# Side-chain changes in a minibinder against a *Bulleidia extructa* COG1430 protein

The target is the putative ACR, COG1430, from *Bulleidia extructa*.

Target sequence: MNQKVLILSDRTEIPVRVADTFWLRLKGLMFDKSLEGGLFFPNVSRVHTNFMRFTIDVVYLDQTMKVLDWETLPAWRIGKKVKQAKHVLELNQGVAQSFKKGEQIKEKEHEY

Starting binder sequence: DELEERFNIIDMMLLMFKAFSDDKEEQKNFENKLLEILKRKIEAGEKGKEEEFSDDKLEEAYDYLLDIQEEHSDKYEEAKEKLKKKYYQ

Computed backbone of the complex, before any changes:
């Protein structure tokens, strides 16, 4: 699975795995017991938490990686529809508080 | 992963749909959407473009699955228990 580092405007770095296949987009974190870092879904605008074992934060991004909105989503729920969402980022509960609406997120490749 | 190898994305999407919809016509319509996705994936693989495959039909089917799940929200707890029994046992 590809890995990247997302960089917030305050220079906070969040390591993420990239879910860029059919299976990874549907499976997400299903059946997993925990999440290390974040899980980034390119070209996905909505999420579900069916089969999950824990609560997550979800960040919705537009095509240019600008933060549109976020929510905390318990297991066995459907994520909200967010206008113009083109990418989604799943994080451990409490992490989305570091993201600000309108913030431009930057990316770099994970070196290690 | 043994669990991931047991589940085909198409089978999983259909299973989730059937947990929330008892309507046979809705189920048939969703199966047809999934068949179209499978056909397009096979065709892309035959042309050597599988890694570059972007499937707007997959996103469309995924959105429909979530809409149906939301529409049948009164069945949510029953569907959850049925699905948990199958995969958490």

All structures and binding effects described here are computed predictions, and none has been measured.

## 1. Y62V

The change Y62V, in helix 3 of the binder, is predicted to be advantageous over the starting design. The tyrosine lies against target L26 and H48, whereas valine only grazes target R46. Lost packing does not itself explain a gain, but removing the bulky ring may let the binder settle differently: its Y88, for example, gains a hydrogen bond to target W76. This variant becomes the baseline.

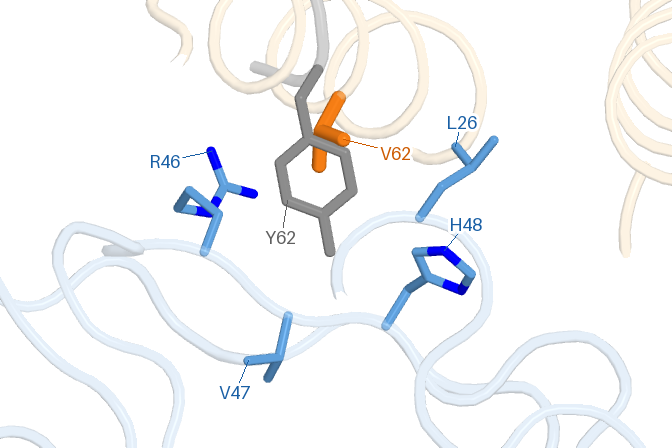
Y62V beside target L26, R46, V47 and H48, with the old side chain in gray, the new one in orange and target residues in blue. Dashes in these pictures mark polar contacts in a single prediction; the discussion ignores those that don't recur across predictions.

## 2. E70V

With E70V, also in helix 3, the modelled interface improves. Glutamate hardly reaches target I78, while valine packs against it. A branched hydrocarbon is probably a better neighbour for isoleucine than a carboxylate that prefers water. Nearby, binder D63 gains a salt bridge to target K81. The change is kept.

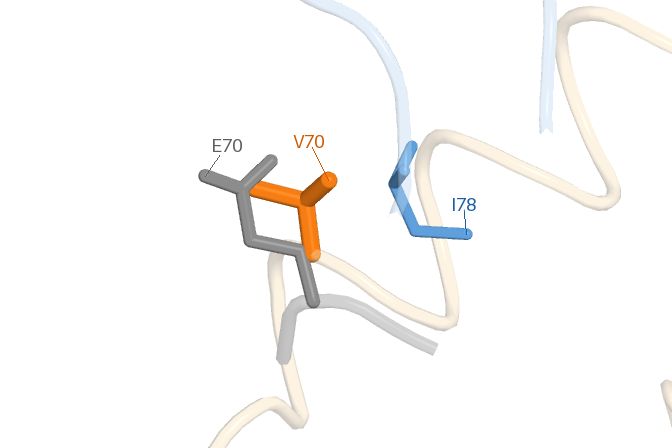
E70V beside target I78.

## 3. R6K, L38I and L83F

The combination of R6K in helix 1, L38I in helix 2 and L83F in helix 4 is predicted to be severely damaging. In the baseline, binder R6 and L38 both rest on target W23, and binder L83 meets target F51 and W76. The variant cannot be placed reliably on the target, so its new contacts are unknown. Each change preserves charge or hydrophobicity, which suggests a problem of shape, although none can be singled out. All are discarded.

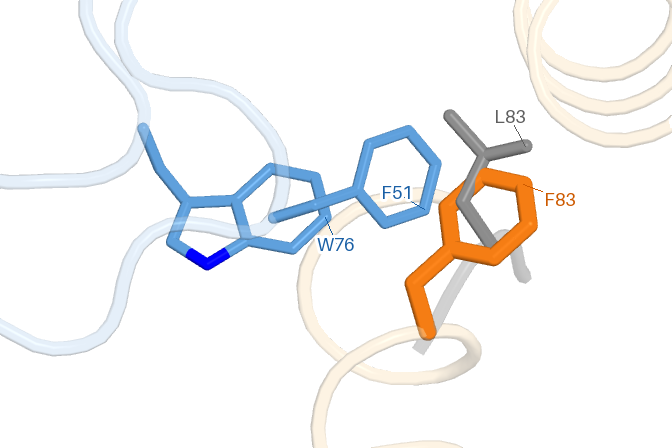
L83F with target F51 and W76.

## 4. L66F

The helix 3 variant L66F is expected to be a weaker binder than the baseline. Leucine sits against target R46, H48 and I78, and phenylalanine keeps these partners while adding V47. However, the salt bridge from binder D67 to target K81 disappears, as does the hydrogen bond from binder Y88 to the backbone of target F51. The larger ring may push the binder out of position, and leucine is retained.

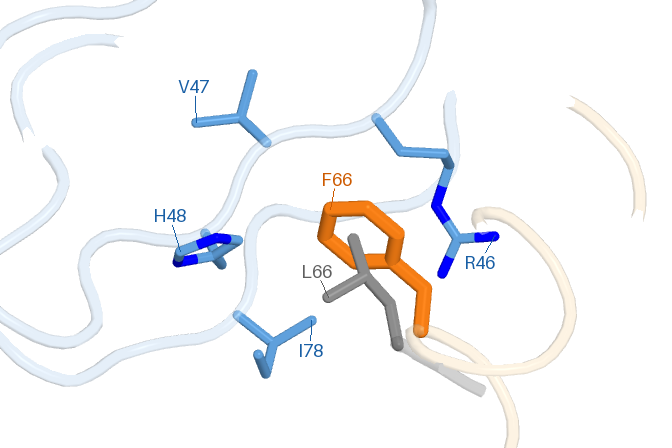
L66F among target R46, V47, H48 and I78.

## 5. K41T, K80A and Y88Q

Predicted affinity is far lower with K41T in helix 2, K80A in helix 4 and Y88Q in the terminal loop. The original side chains all cover aromatic target residues: K41 lies on F22, K80 on W76, and Y88 on F31 and F51. No dependable arrangement emerges for the variant, but its smaller side chains plausibly leave these rings exposed. The baseline stands.

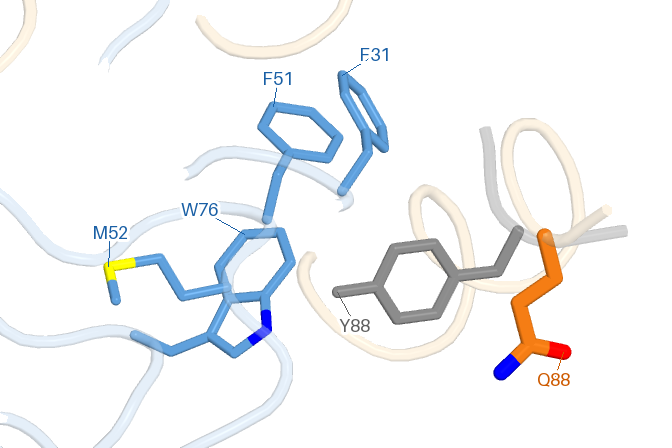
Y88Q with target F31, F51, M52 and W76.

## 6. Y87K

Y87K, in helix 4, is disfavored by the calculation. Lysine still touches target F31 and F51, as tyrosine does, but it brings a positive charge close to target R53. Binder Y88 also loses its hydrogen bond to the target backbone. Charge repulsion may contribute to the result, and the change is not adopted.

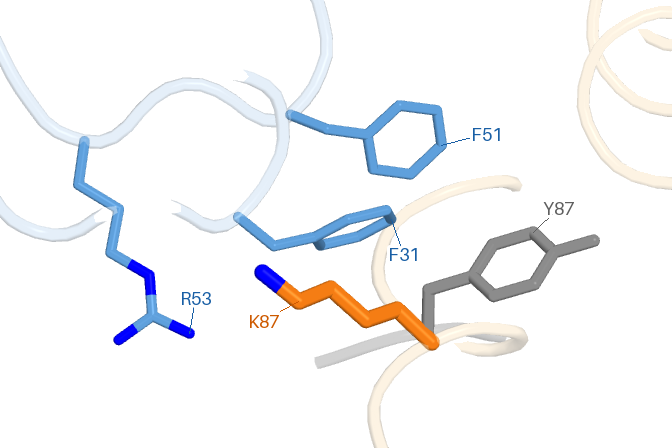
Y87K near target F31, F51 and R53.

## 7. I10L, E59M and Y76R

Together, I10L in helix 1, E59M in helix 3 and Y76R in helix 4 are predicted to be tolerated, with no clear gain or loss. Binder position 10 stays against target W23, and position 59 remains marginal. Binder Y76 hydrogen-bonds to target N50 and the backbone of W76 and R77, whereas arginine merely lies against the similarly charged R77. The contacts do not explain why this costs so little. The baseline is left as it is.

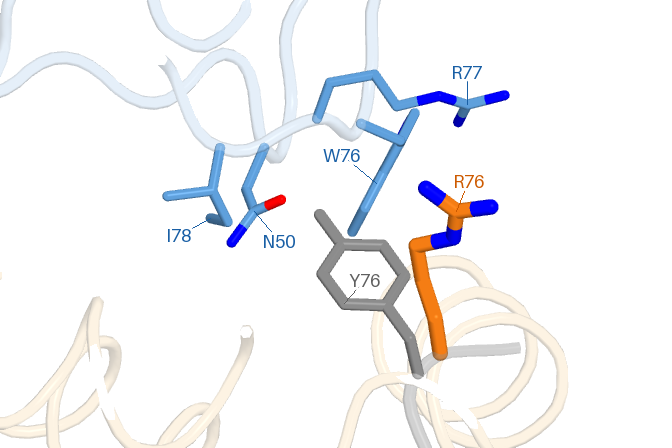
Y76R with target N50, W76, R77 and I78.

## 8. F20V, L58V and Y88M

The variant carrying F20V in helix 1, L58V in helix 3 and Y88M in the terminal loop is expected to be a stronger binder. Position 20 has no persistent target contact before or after, and V58 keeps target F22 but loses L26. Methionine 88 gives up the tyrosine's hydrogen bond while extending its packing from target F31 and F51 to R53 and W76. A flexible nonpolar chain may follow this surface better than a rigid ring, though its contribution is not isolated. All three changes enter the baseline.

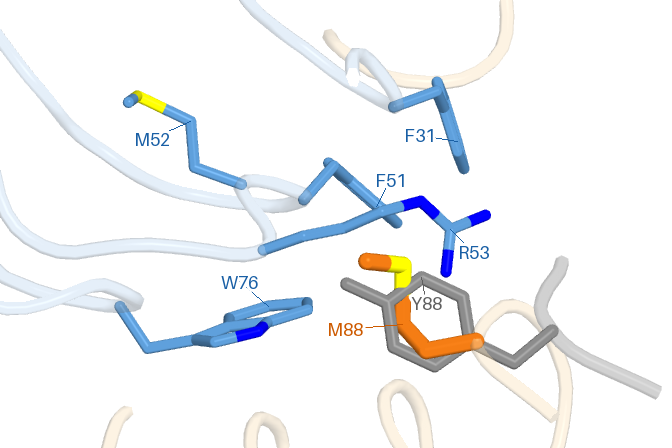
Y88M among target F31, F51, M52, R53 and W76.

## 9. R6Y, V58I and K80W

The calculation strongly disfavors R6Y, V58I and K80W, in helices 1, 3 and 4. The baseline residues contact target W23, F22 and W76 respectively, and binder K80 also hydrogen-bonds to the W76 backbone. Tryptophan would remove a positive charge near target R77, but any such benefit is evidently outweighed. Added bulk is a possible cause, which cannot be checked because the variant's placement is uncertain. None of the changes is kept.

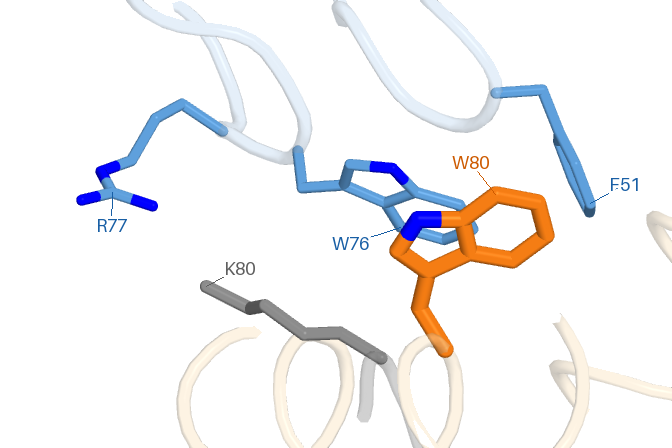
K80W near target F51, W76 and R77, with the variant superimposed on the earlier design's pose.

## 10. E5T

E5T, in helix 1, leaves predicted affinity essentially unchanged. Glutamate and threonine both lean on target K27, which suggests that the negative charge contributes little despite the neighbouring lysine. The baseline keeps E5.

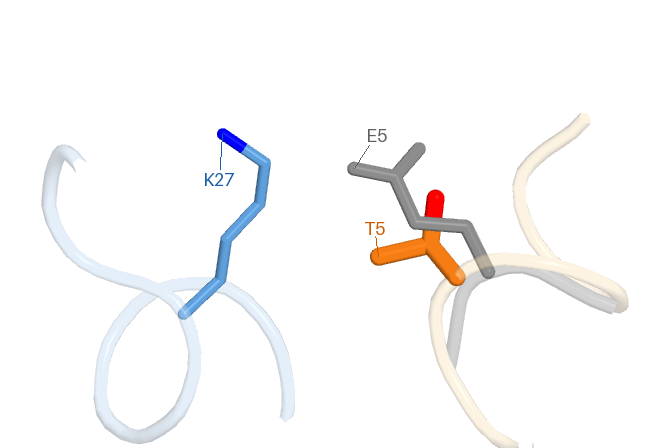
E5T beside target K27.

## 11. D67L, Y76F and M88Q

The modelled interface deteriorates sharply with D67L in helix 3, Y76F in helix 4 and M88Q in the terminal loop. No trustworthy complex is obtained, so any explanation rests on the old contacts. Leucine cannot reproduce the salt bridges from binder D67 to target R46 and K81, phenylalanine lacks the hydrogen-bonding hydroxyl of Y76, and glutamine brings a polar amide to the aromatic patch covered by M88. Any of these could contribute, and the set is dropped.

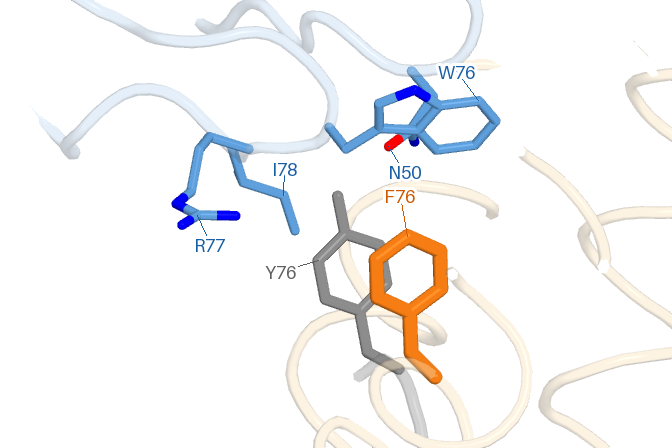
Y76F with target N50, W76, R77 and I78.

## 12. I9L, K41L and K84E

Predicted affinity is higher with I9L, K41L and K84E, in helices 1, 2 and 4. Binder L9 keeps target L26 and K27, and binder E84 keeps target W76. Leucine 41 reaches target W23 as well as F22, and binder E50 gains a hydrogen bond to W23. Better nonpolar cover of these rings may help, as may a negative charge at 84 facing a generally basic site, but the effects cannot be separated. The variant is the new baseline.

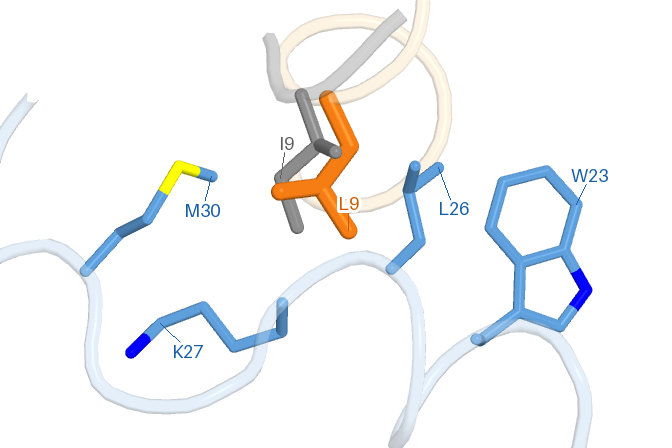
I9L near target W23, L26, K27 and M30.

## 13. R6Q, Y76R and M88F

A much weaker binder is expected from R6Q in helix 1, Y76R in helix 4 and M88F in the terminal loop. Glutamine stays on target W23. Arginine retains hydrogen bonds to target N50 and the W76 backbone, but loses the bond to R77 and the packing on N50 and W76. Phenylalanine loses target M52 and W76, along with the backbone hydrogen bond to R53. Since Y76R is tolerated in variant 7, suspicion leans toward M88F, although the backgrounds differ. The baseline is retained.

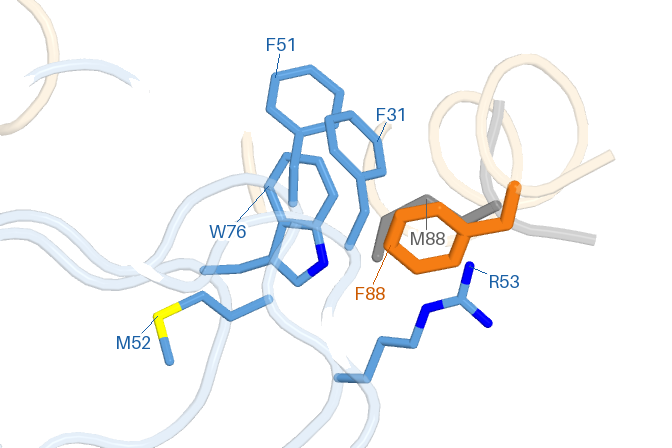
M88F among target F31, F51, M52, R53 and W76.

## 14. E50L, S54D and I68A

E50L and S54D, in the loop before helix 3, combined with I68A within that helix, are predicted to be damaging. Leucine 50 cannot keep the hydrogen bond to target W23, aspartate 54 only brushes target F22 and R25, and position 68 makes no lasting contact either way. Binder I37 and L41 both come away from target F22, suggesting that packing around this ring is disturbed. The changes are set aside.

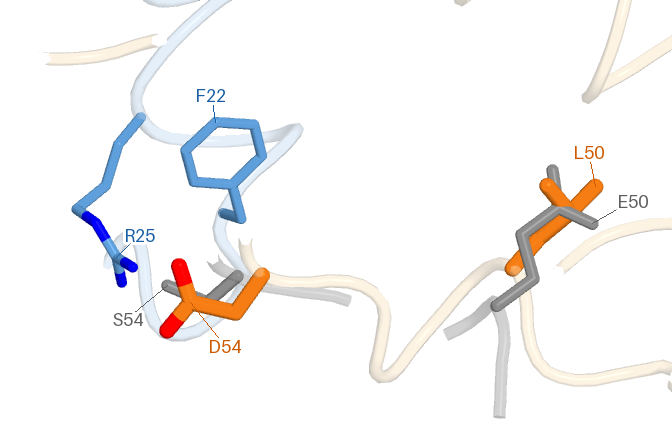
S54D and E50L near target F22 and R25, with the old binder superimposed on the new pose.

## 15. E50L, S54D and M88F

When the loop changes E50L and S54D are joined by M88F, predicted affinity is far lower than for the baseline. Binder D54 now forms a salt bridge with target R25, but the hydrogen bond to target W23 is again absent, and F88 shows the same losses as in variant 13. The steeper decline than in variant 14 points to a poor fit of phenylalanine at 88, although those variants also differ at 68. Nothing is carried forward.

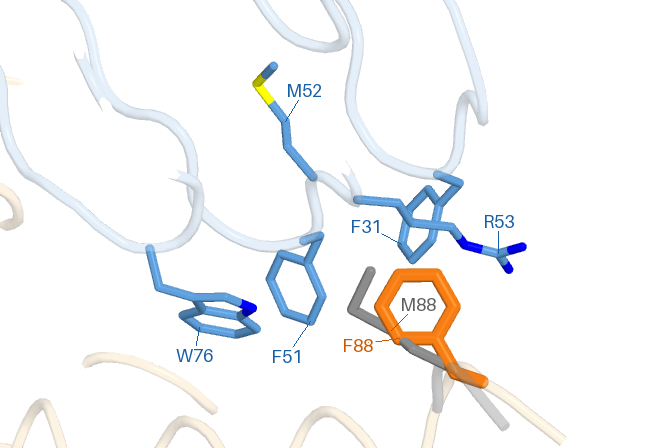
M88F with target F31, F51, M52, R53 and W76.

## 16. Y76F, L83M and Y87F

The helix 4 changes Y76F, L83M and Y87F are together disfavored by the calculation. Binder M83 keeps target F51, and F87 gains packing on target F31 and F51. Binder F76, however, retains only its contact with target W76, losing the hydrogen bonds to N50 and the backbone of W76 and R77. The missing hydroxyl is a plausible cause, but variant 7 tolerates the loss of those bonds, so the separation of binder M88 from target M52 may also matter. The baseline is unchanged.

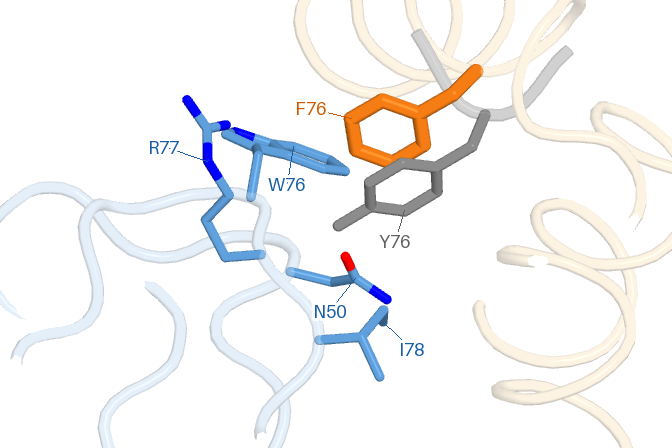
Y76F beside target N50, W76, R77 and I78.

## The final design and what the target wants

The best design is variant 12, which is expected to be a much stronger binder than the start. It carries I9L, F20V, K41L, L58V, Y62V, E70V, K84E and Y88M, and its interface is modelled with confidence.

Final binder sequence: DELEERFNLIDMMLLMFKAVSDDKEEQKNFENKLLEILKRLIEAGEKGKEEEFSDDKVEEAVDYLLDIQVEHSDKYEEAKEKLEKKYMQ

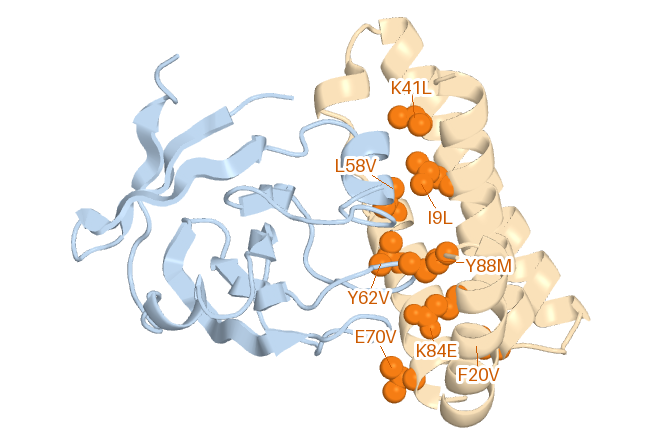
The final complex, with the target in pale blue, the binder in pale orange and side chains that differ from the start as orange spheres.

The predictions favor mostly aliphatic cover for two aromatic regions of the target. Around target F22, W23 and L26, this comes from binder L9, I10, M13, I37, L38, L41 and V58, supported by the ring of F53 and a hydrogen bond from E50. Around target F31, F51 and W76, it comes from binder M12, M16, L83 and M88. Methionine appears best suited to position 88: every variant with glutamine or phenylalanine there fares much worse, though always alongside other changes.

Along helix 3, the calculation prefers modest nonpolar side chains, namely valine over tyrosine at 62, leucine over phenylalanine at 66, and valine over glutamate at 70. These preferences rest on single changes and are the most direct lessons. Polar contacts complete the modelled interface, with acidic binder D63 and D67 meeting target R46, and D67 also meeting K81. Binder Y76 bonds to target N50 and the backbone of W76 and R77, and tyrosine is the safest choice there, although arginine is tolerated in one background.

The predictions argue against lysine at binder position 87, near target R53, and more tentatively against removing the polar groups at 50, 67 and 76. Above all, they favor side chains that fit without displacing their neighbours, since an extra local contact can come at the price of others across the interface.